The target is an AlpA family phage regulatory protein from bacteria of the Telluria group. The site in question spans one face of a helix and the neighbouring strands and loops.

Target sequence: MTHFNQRHSPPYKKADNIPIALQVTTPAPQELPPKFQELIDAAQASPNRSLLKLPETAKRSAMGESTIWRDVSRMTFVPPIRISIRSVAWIEAEVDALLAAKALISRTGAKVNLADFVTALIAA

The starting design is a helical minibinder of 68 residues: SLEEALNRMFDRAIGVESEEEFAELERDMEEQAEKMKNPEDRAIYEEMRTFMLEMSRQLLDQLLAEQQ

Predicted starting complex, target first:
Amino acid sequence: MTHFNQRHSPPYKKADNIPIALQVTTPAPQELPPKFQELIDAAQASPNRSLLKLPETAKRSAMGESTIWRDVSRMTFVPPIRISIRSVAWIEAEVDALLAAKALISRTGAKVNLADFVTALIAA
Amino acid sequence: SLEEALNRMFDRAIGVESEEEFAELERDMEEQAEKMKNPEDRAIYEEMRTFMLEMSRQLLDQLLAEQQ
Repeated sequence: MTHFNQRHSPPYKKADNIPIALQVTTPAPQELPPKFQELIDAAQASPNRSLLKLPETAKRSAMGESTIWRDVSRMTFVPPIRISIRSVAWIEAEVDALLAAKALISRTGAKVNLADFVTALIAA
Repeated sequence: SLEEALNRMFDRAIGVESEEEFAELERDMEEQAEKMKNPEDRAIYEEMRTFMLEMSRQLLDQLLAEQQ
């Protein structure tokens, strides 16, 4: 019998920005302007508990499905939640808050890091 | 196309239910990346492969823990 303890790393490393937020996230420090914090507060208080599957999320955001996933990986789109063993879905109120934040940045020129906004939005 | 390849990858990554399926997914993703001739497309695919494998690992580990 022969064995060799592996002393080398795998040939690749996981990306530093890969989210783990499909479960639970630790709250991050929040230094957002008041209007953006208001969007977060409204989404968290929303009585709307509707969930969106990927095609509806893409249609609502005017984004391609693969673009949504790329933005999720960069925390510039809200991550989905797991709703069953084989499926994920997006919280509609969170998608709408993100879209409102994008519109606000675009129309006012606000200097807000979108990843910081998304991190704060899902921290609750 | 790149879009179609990514969509297939996401669908499979979410649905992995066993270590065997995870290994098969990882192997198939590597083979798909090797077939991509456009270097920009390959870079995007590799970034998403890394993300999807980590997501698939977390979902699979949750599933297996729930079955205990």

The target's helix presents S66, W69, R70, V72, S73 and R74, while its strands and loops supply P80, R82, I85, R86 and V88. The binder faces them mainly with helices 1 and 3. Each round alters the working design, meaning the best so far, and is judged against it. All structures and effects come from a model's assessment of the interface, not from measurement.

What does L to T at position 63 do, where the binder's leucine on helix 3 rests against the target's I85?

Prediction: The change is expected to enhance affinity, and it enters the working design. Threonine still touches I85 and adds a hydrogen bond to the target's R82. That bond may explain the gain, though the binder also shifts as a whole.

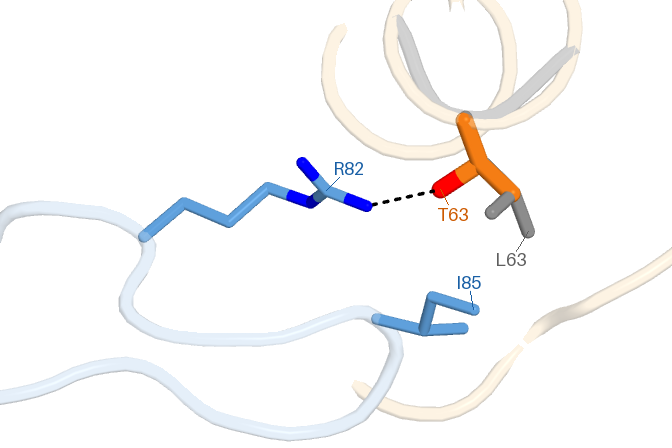
L to T at position 63, with the old side chain in gray, the new one in orange, and target residues R82 and I85 in blue. The close-ups each come from a single predicted structure, whose polar contacts are dashed; the text follows the consensus of the predictions, so the two can differ.

The binder's G15, on helix 1, hydrogen bonds through its backbone to the target's R86. What follows from G to D at position 15?

Prediction: This is expected to reduce affinity sharply, so glycine stays. The model cannot place the binder reliably. An acid near an arginine looks attractive, but the close backbone approach may leave no room for a side chain.

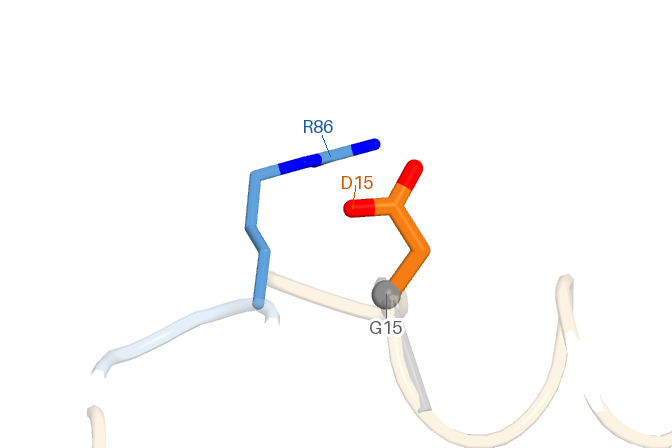
G to D at position 15, beside the target's R86.

On helix 3, F51 lies against the target's W69, V72 and S73, while Q58 grazes its Y12. How do F to D at position 51 and Q to L at position 58 fare together?

Prediction: The pair is expected to reduce affinity greatly and is dropped. No dependable arrangement of the complex emerges. Putting a charge against a largely nonpolar patch is a plausible cause, but the two changes are not separated.

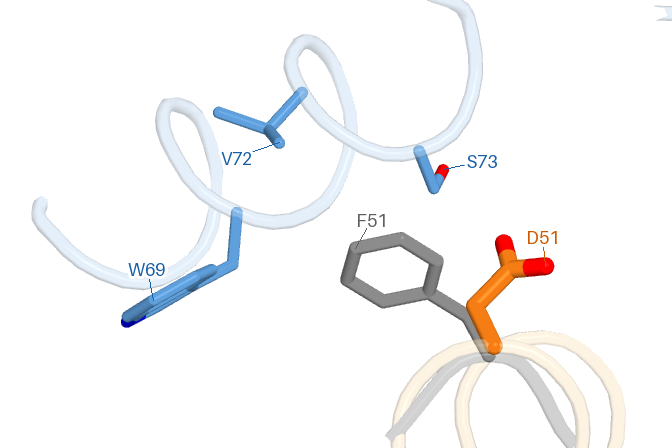
F to D at position 51, with the target's W69, V72 and S73.

Near the start of helix 1, E3 hydrogen bonds to the target's S66. What if the charge is reversed, with E to R at position 3?

Prediction: Arginine is expected to reduce affinity steeply, and it is not kept. The binder's placement becomes uncertain. A long, positive side chain probably suits this arginine-bearing target helix poorly.

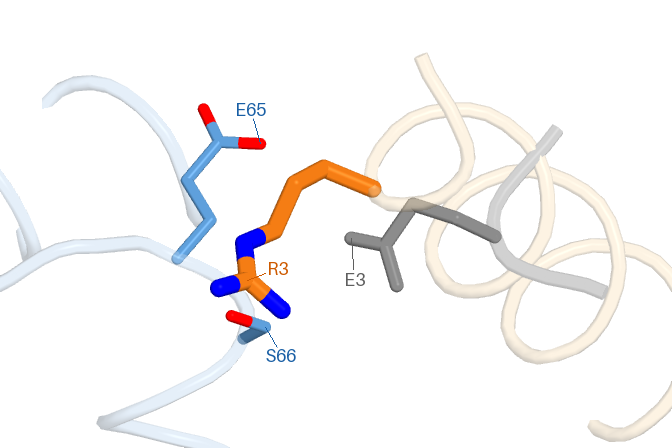
E to R at position 3, near the target's E65 and S66.

The binder's E3 bonds to the target's S66, F10 touches its S66 and W69, and T63 meets its R82 and I85. What comes of combining E to D at position 3, F to A at position 10 and T to I at position 63?

Prediction: Together they are expected to enhance affinity, and all three carry forward. D3 keeps the hydrogen bond and fits against S66, A10 still touches W69, and I63 retains I85 while giving up the bond to R82. The binder moves, and its N7 now bonds to the backbone of the target's S66. Smaller side chains may let helix 1 settle closer, though no single change can claim the credit.

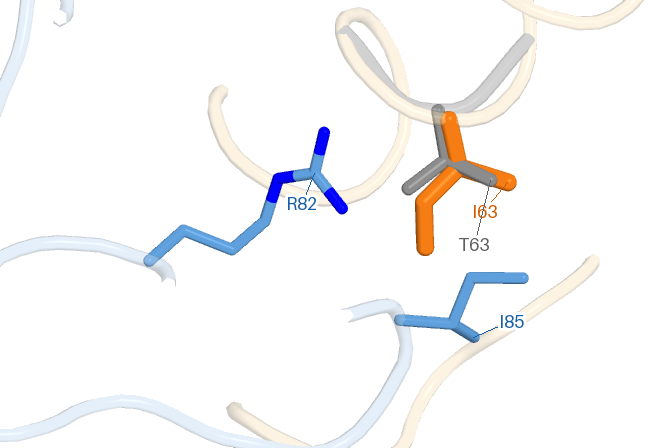
T to I at position 63, with the target's R82 and I85.

The binder's N7 both leans on the target's S66 and bonds to its backbone. What does an extra methylene do, in N to Q at position 7?

Prediction: The longer amide is expected to reduce affinity substantially, so asparagine remains. Glutamine only brushes the target's E65, the binder shifts, and its D3 no longer nestles against S66. The backbone bond seems to depend on asparagine's exact reach.

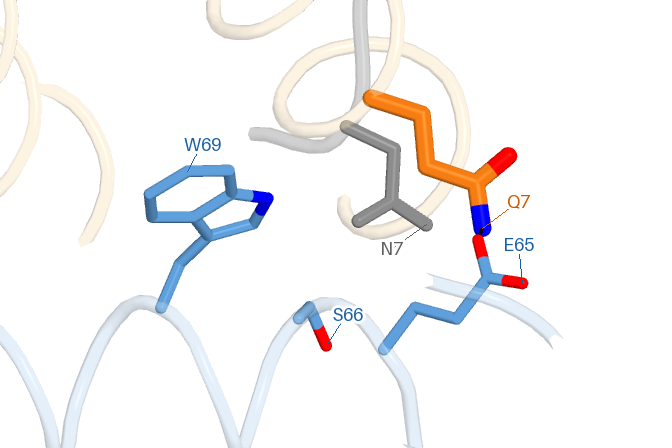
N to Q at position 7, with the target's E65, S66 and W69.

At the end of helix 3, the binder's E66 forms a salt bridge with the target's R82. How does E to D at position 66 compare?

Prediction: It is expected to reduce affinity, and glutamate stays. The binder shifts, leaving aspartate in only faint contact with the target's Y12 and R82. The charge is the same, but the side chain is probably too short for the bridge.

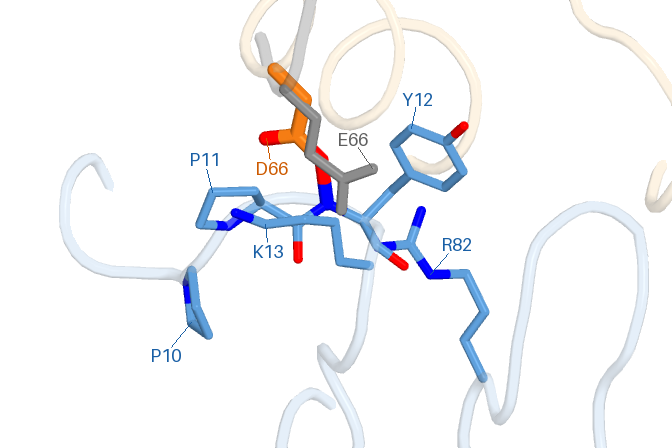
E to D at position 66, with the target's P10, P11, Y12, K13 and R82.

I44, on the binder's helix 3, sits against the target's R70. What happens with I to E at position 44?

Prediction: Glutamate is expected to enhance affinity and joins the working design. It preserves the contact with R70 and adds a salt bridge, and the binder's D3 now pairs with R70 too. Its methylenes can apparently lie along the arginine while its tip meets the charge.

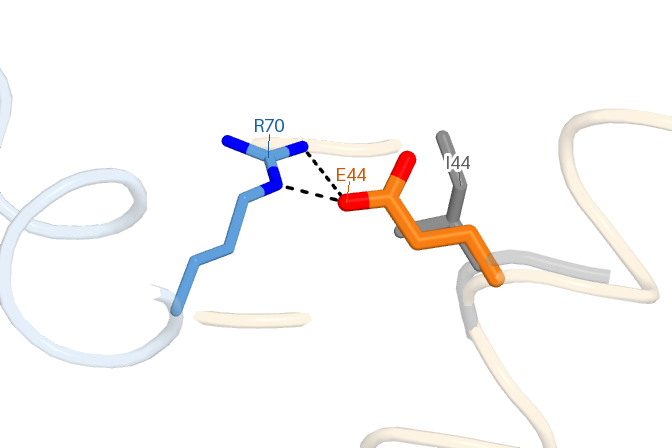
I to E at position 44, beside the target's R70.

With the binder's E44 paired to the target's R70, and M55 touching its W69, what is the effect of E to D at position 44 plus M to G at position 55?

Prediction: These changes are expected to reduce affinity severely, and neither is kept. The model finds no trustworthy placement. Glycine removes a side chain from W69 and tends to loosen helices, while aspartate shortens the reach to R70, so either could be responsible.

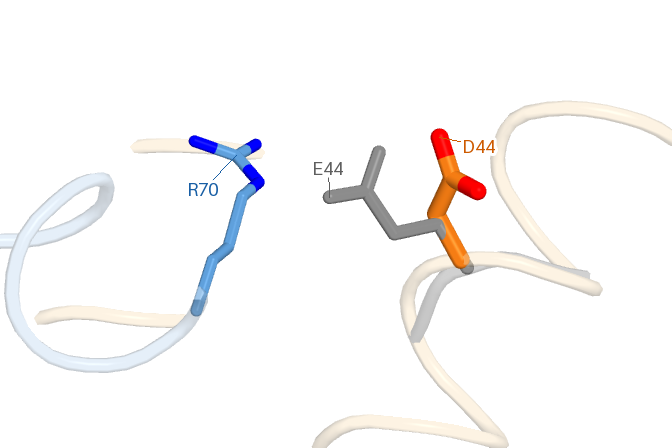
E to D at position 44, beside the target's R70.

Consider again the binder's G15 and its backbone bond to the target's R86. What does G to Y at position 15 bring?

Prediction: Tyrosine is expected to reduce affinity by a wide margin and is discarded. It lies against R86, but the backbone bond disappears and the binder moves. Alongside the aspartate result, this suggests that glycine's small size is what matters here.

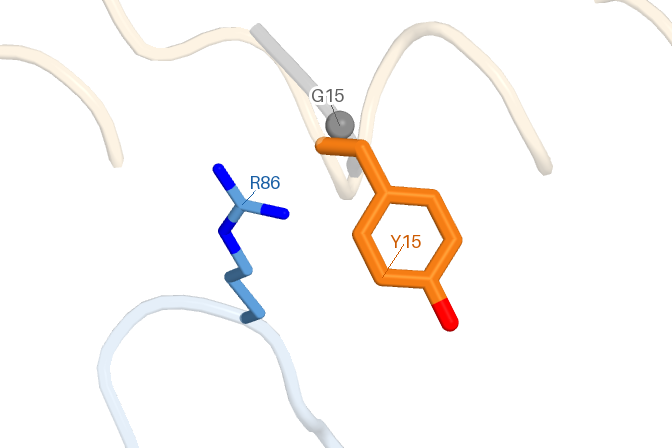
G to Y at position 15, with the target's R86.

M52, on helix 3, contacts the target's W69. How does the design respond to M to F at position 52?

Prediction: The ring is expected to enhance affinity, and the working design takes it on. Phenylalanine touches the same W69, so the contacts alone do not explain the gain. A flat, less flexible side chain may fit the tryptophan better.

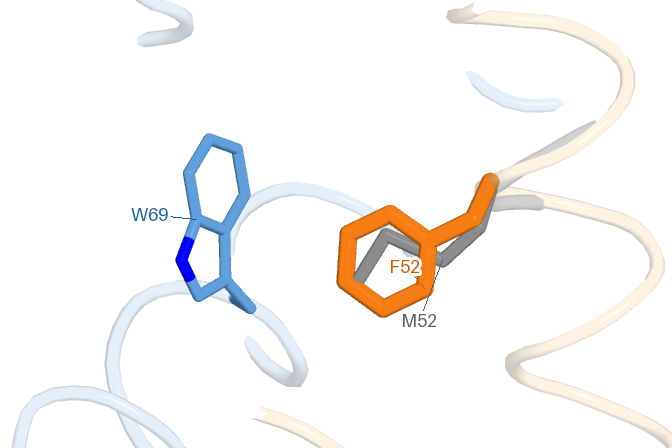
M to F at position 52, with the target's W69.

The binder's L6 touches the target's S66, and M55 its W69. What about L to I at position 6 together with M to F at position 55?

Prediction: This pair is expected to enhance affinity, and both are adopted. Each keeps its old partner, while I6 also reaches the target's R70 and F55 its P80. Broader packing is the likely reason, though the share of each change is unknown.

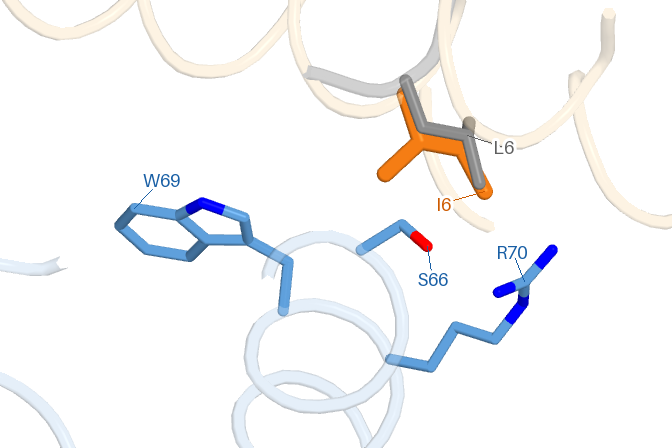
L to I at position 6, with the target's S66, W69 and R70.

In the loop after helix 1, E17 lies along the target's I85 and R86 and forms a salt bridge with the latter. Does E to D at position 17 matter?

Prediction: Affinity is expected to be essentially unchanged, and the working design keeps glutamate. Aspartate loses the packing but holds the bridge, suggesting that charge counts for more than length in this loop.

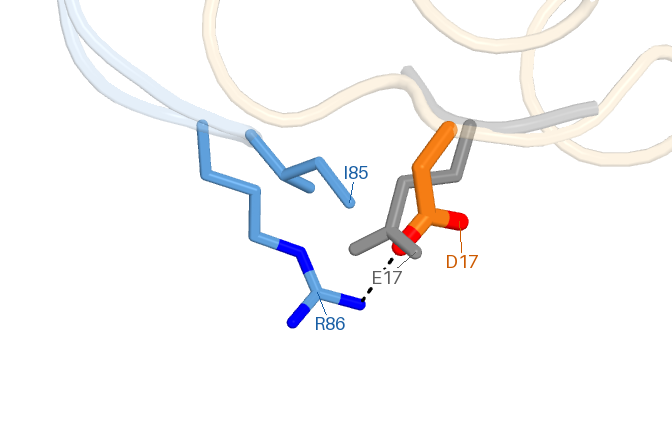
E to D at position 17, with the target's I85 and R86.

The binder's F52 meets the target's W69, while Q62 and E66 hold its R82 by a hydrogen bond and a salt bridge. What results from F to L at position 52, Q to A at position 62 and E to W at position 66?

Prediction: The trio is expected to reduce affinity heavily and is set aside. Neither L52 nor W66 keeps a consistent hold on the target, and A62 scarcely reaches R82. Aromatic packing and polar bonds vanish together, so the loss cannot be assigned to one change.

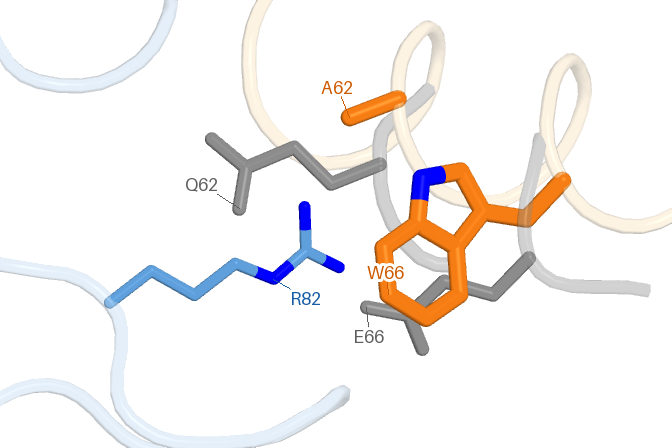
E to W at position 66 and Q to A at position 62, near the target's R82.

A10, on helix 1, touches the target's W69. What would A to R at position 10 do?

Prediction: It is expected to reduce affinity strongly, so alanine stays. Arginine still contacts W69, but the binder's D3 loses its snug fit on the target's S66, and I6 comes away from both S66 and R70. The bulk probably pries the start of helix 1 outward.

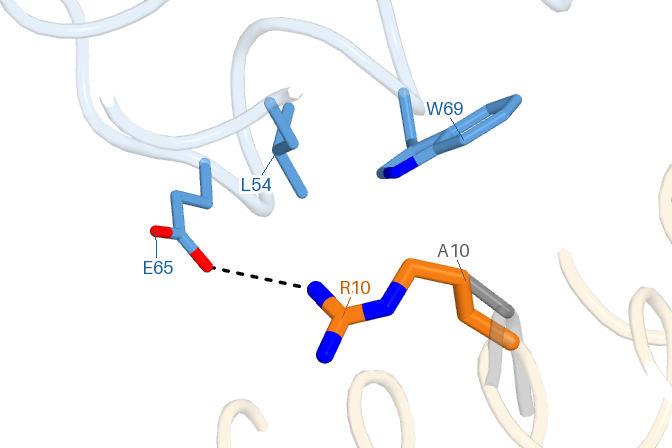
A to R at position 10, with the target's L54, E65 and W69.

The binder's D3 bonds to the target's S66 and pairs with its R70, while L59 rests on its R82 and V88. How do D to S at position 3 and L to Y at position 59 play out?

Prediction: The combination is expected to reduce affinity and is not carried forward. Serine keeps the hydrogen bond but forfeits the salt bridge. Tyrosine touches the target's R82 and I85 and bonds to the I85 backbone, yet the binder's F55 leaves W69 and P80, and Q62 loses its bond to R82. The new contacts seem not to repay those lost.

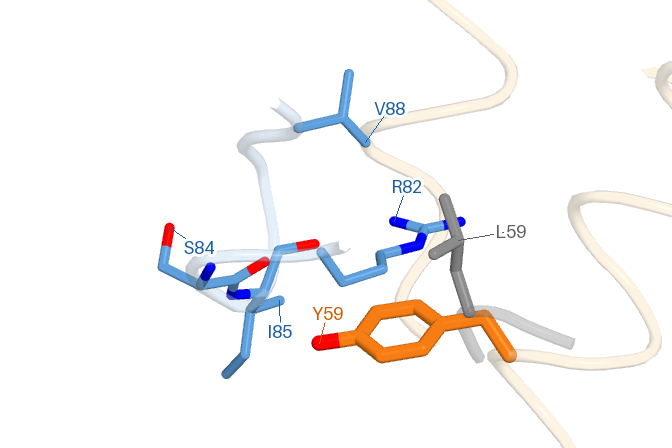
L to Y at position 59, with the target's R82, S84, I85 and V88.

The binder's E44 and E66 bridge to the target's R70 and R82 respectively, and F52 touches its W69. Where do E to D at position 44, F to V at position 52 and E to Q at position 66 lead?

Prediction: Together they are expected to reduce affinity greatly, leaving the working design as it is. D44 bridges to the target's R70 and R74, but V52 has no lasting contact and Q66 only skims R82. The extra charge pair probably cannot offset the losses at W69 and R82.

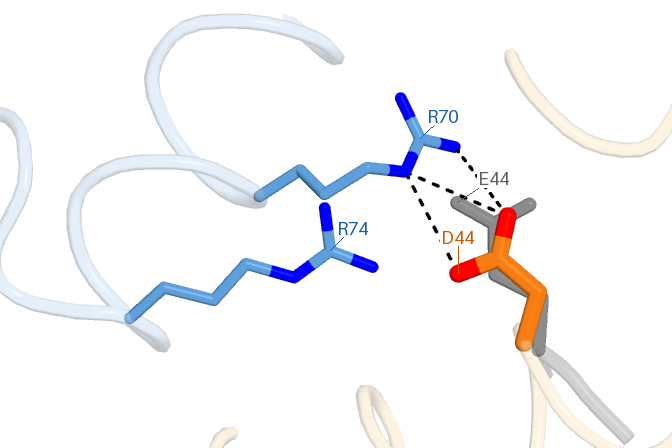
E to D at position 44, with the target's R70 and R74.

The binder's F51 now covers the target's V72 and S73. What does F to L at position 51 do?

Prediction: Leucine is expected to reduce affinity sharply, and phenylalanine is retained. The smaller side chain touches S73 but misses V72. Being nonpolar is apparently not enough here without the ring's reach.

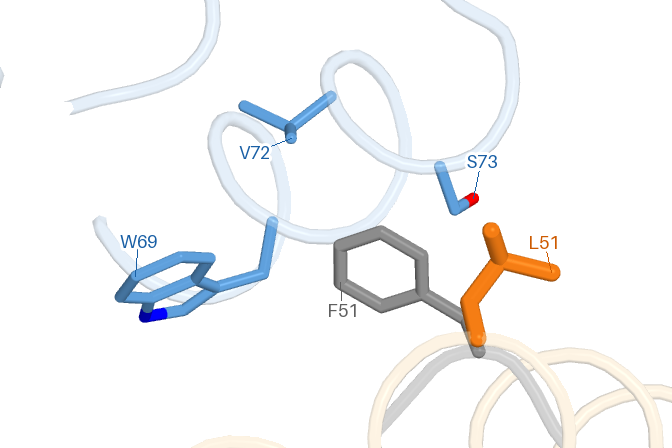
F to L at position 51, with the target's W69, V72 and S73.

What of A to V at position 10, where the binder's alanine meets the target's W69?

Prediction: Valine is expected to reduce affinity steeply and is rejected. It still touches W69, but the binder shifts, taking its M48 off the target's S73 and its F55 off W69. Together with the arginine result, this points to a tight space that suits alanine.

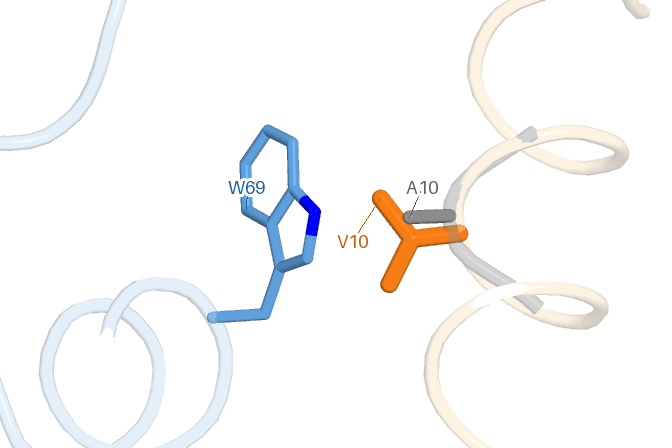
A to V at position 10, beside the target's W69.

The best design overall is the one completed by L to I at position 6 and M to F at position 55. It also carries D3, A10, E44, F52 and I63, and together these changes are expected to enhance affinity greatly over the start, with a confidently modelled interface.

Final sequence: SLDEAINRMADRAIGVESEEEFAELERDMEEQAEKMKNPEDRAEYEEMRTFFLEFSRQLLDQILAEQQ

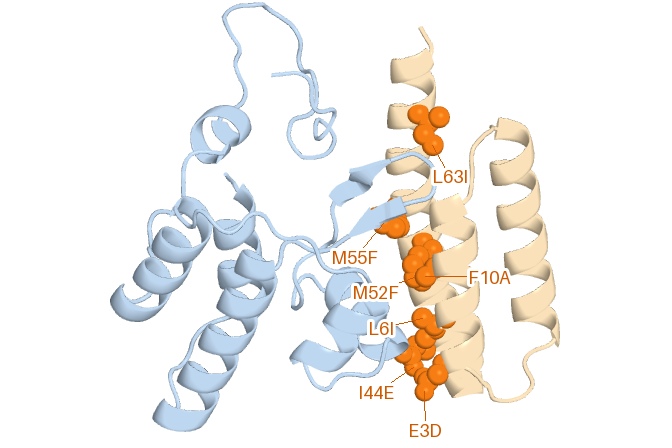
The whole final complex, with the target in pale blue, the binder in pale orange, and side chains that differ from the start as orange spheres.

What, then, does this target want from a binder? The predictions favor a nonpolar cradle for the target's W69, built from the binder's A10, I14, M48, F52 and F55. Beside it, they favor a ring at position 51 to span the target's V72 and S73, while the binder's L59 and I63 extend the packing to the target's V88 and I85.

Around that core, they favor acids facing the target's arginines: D3 and E44 for R70, E47 for R74, either acid at position 17 for R86, and glutamate's full length at position 66 for R82, supported by Q62. The binder's short N7 suits the backbone of the target's S66. The predictions argue against anything larger than alanine at position 10 or glycine at position 15, a longer amide at position 7, a positive charge at position 3, and changes that strip the rings from positions 51, 52 and 55.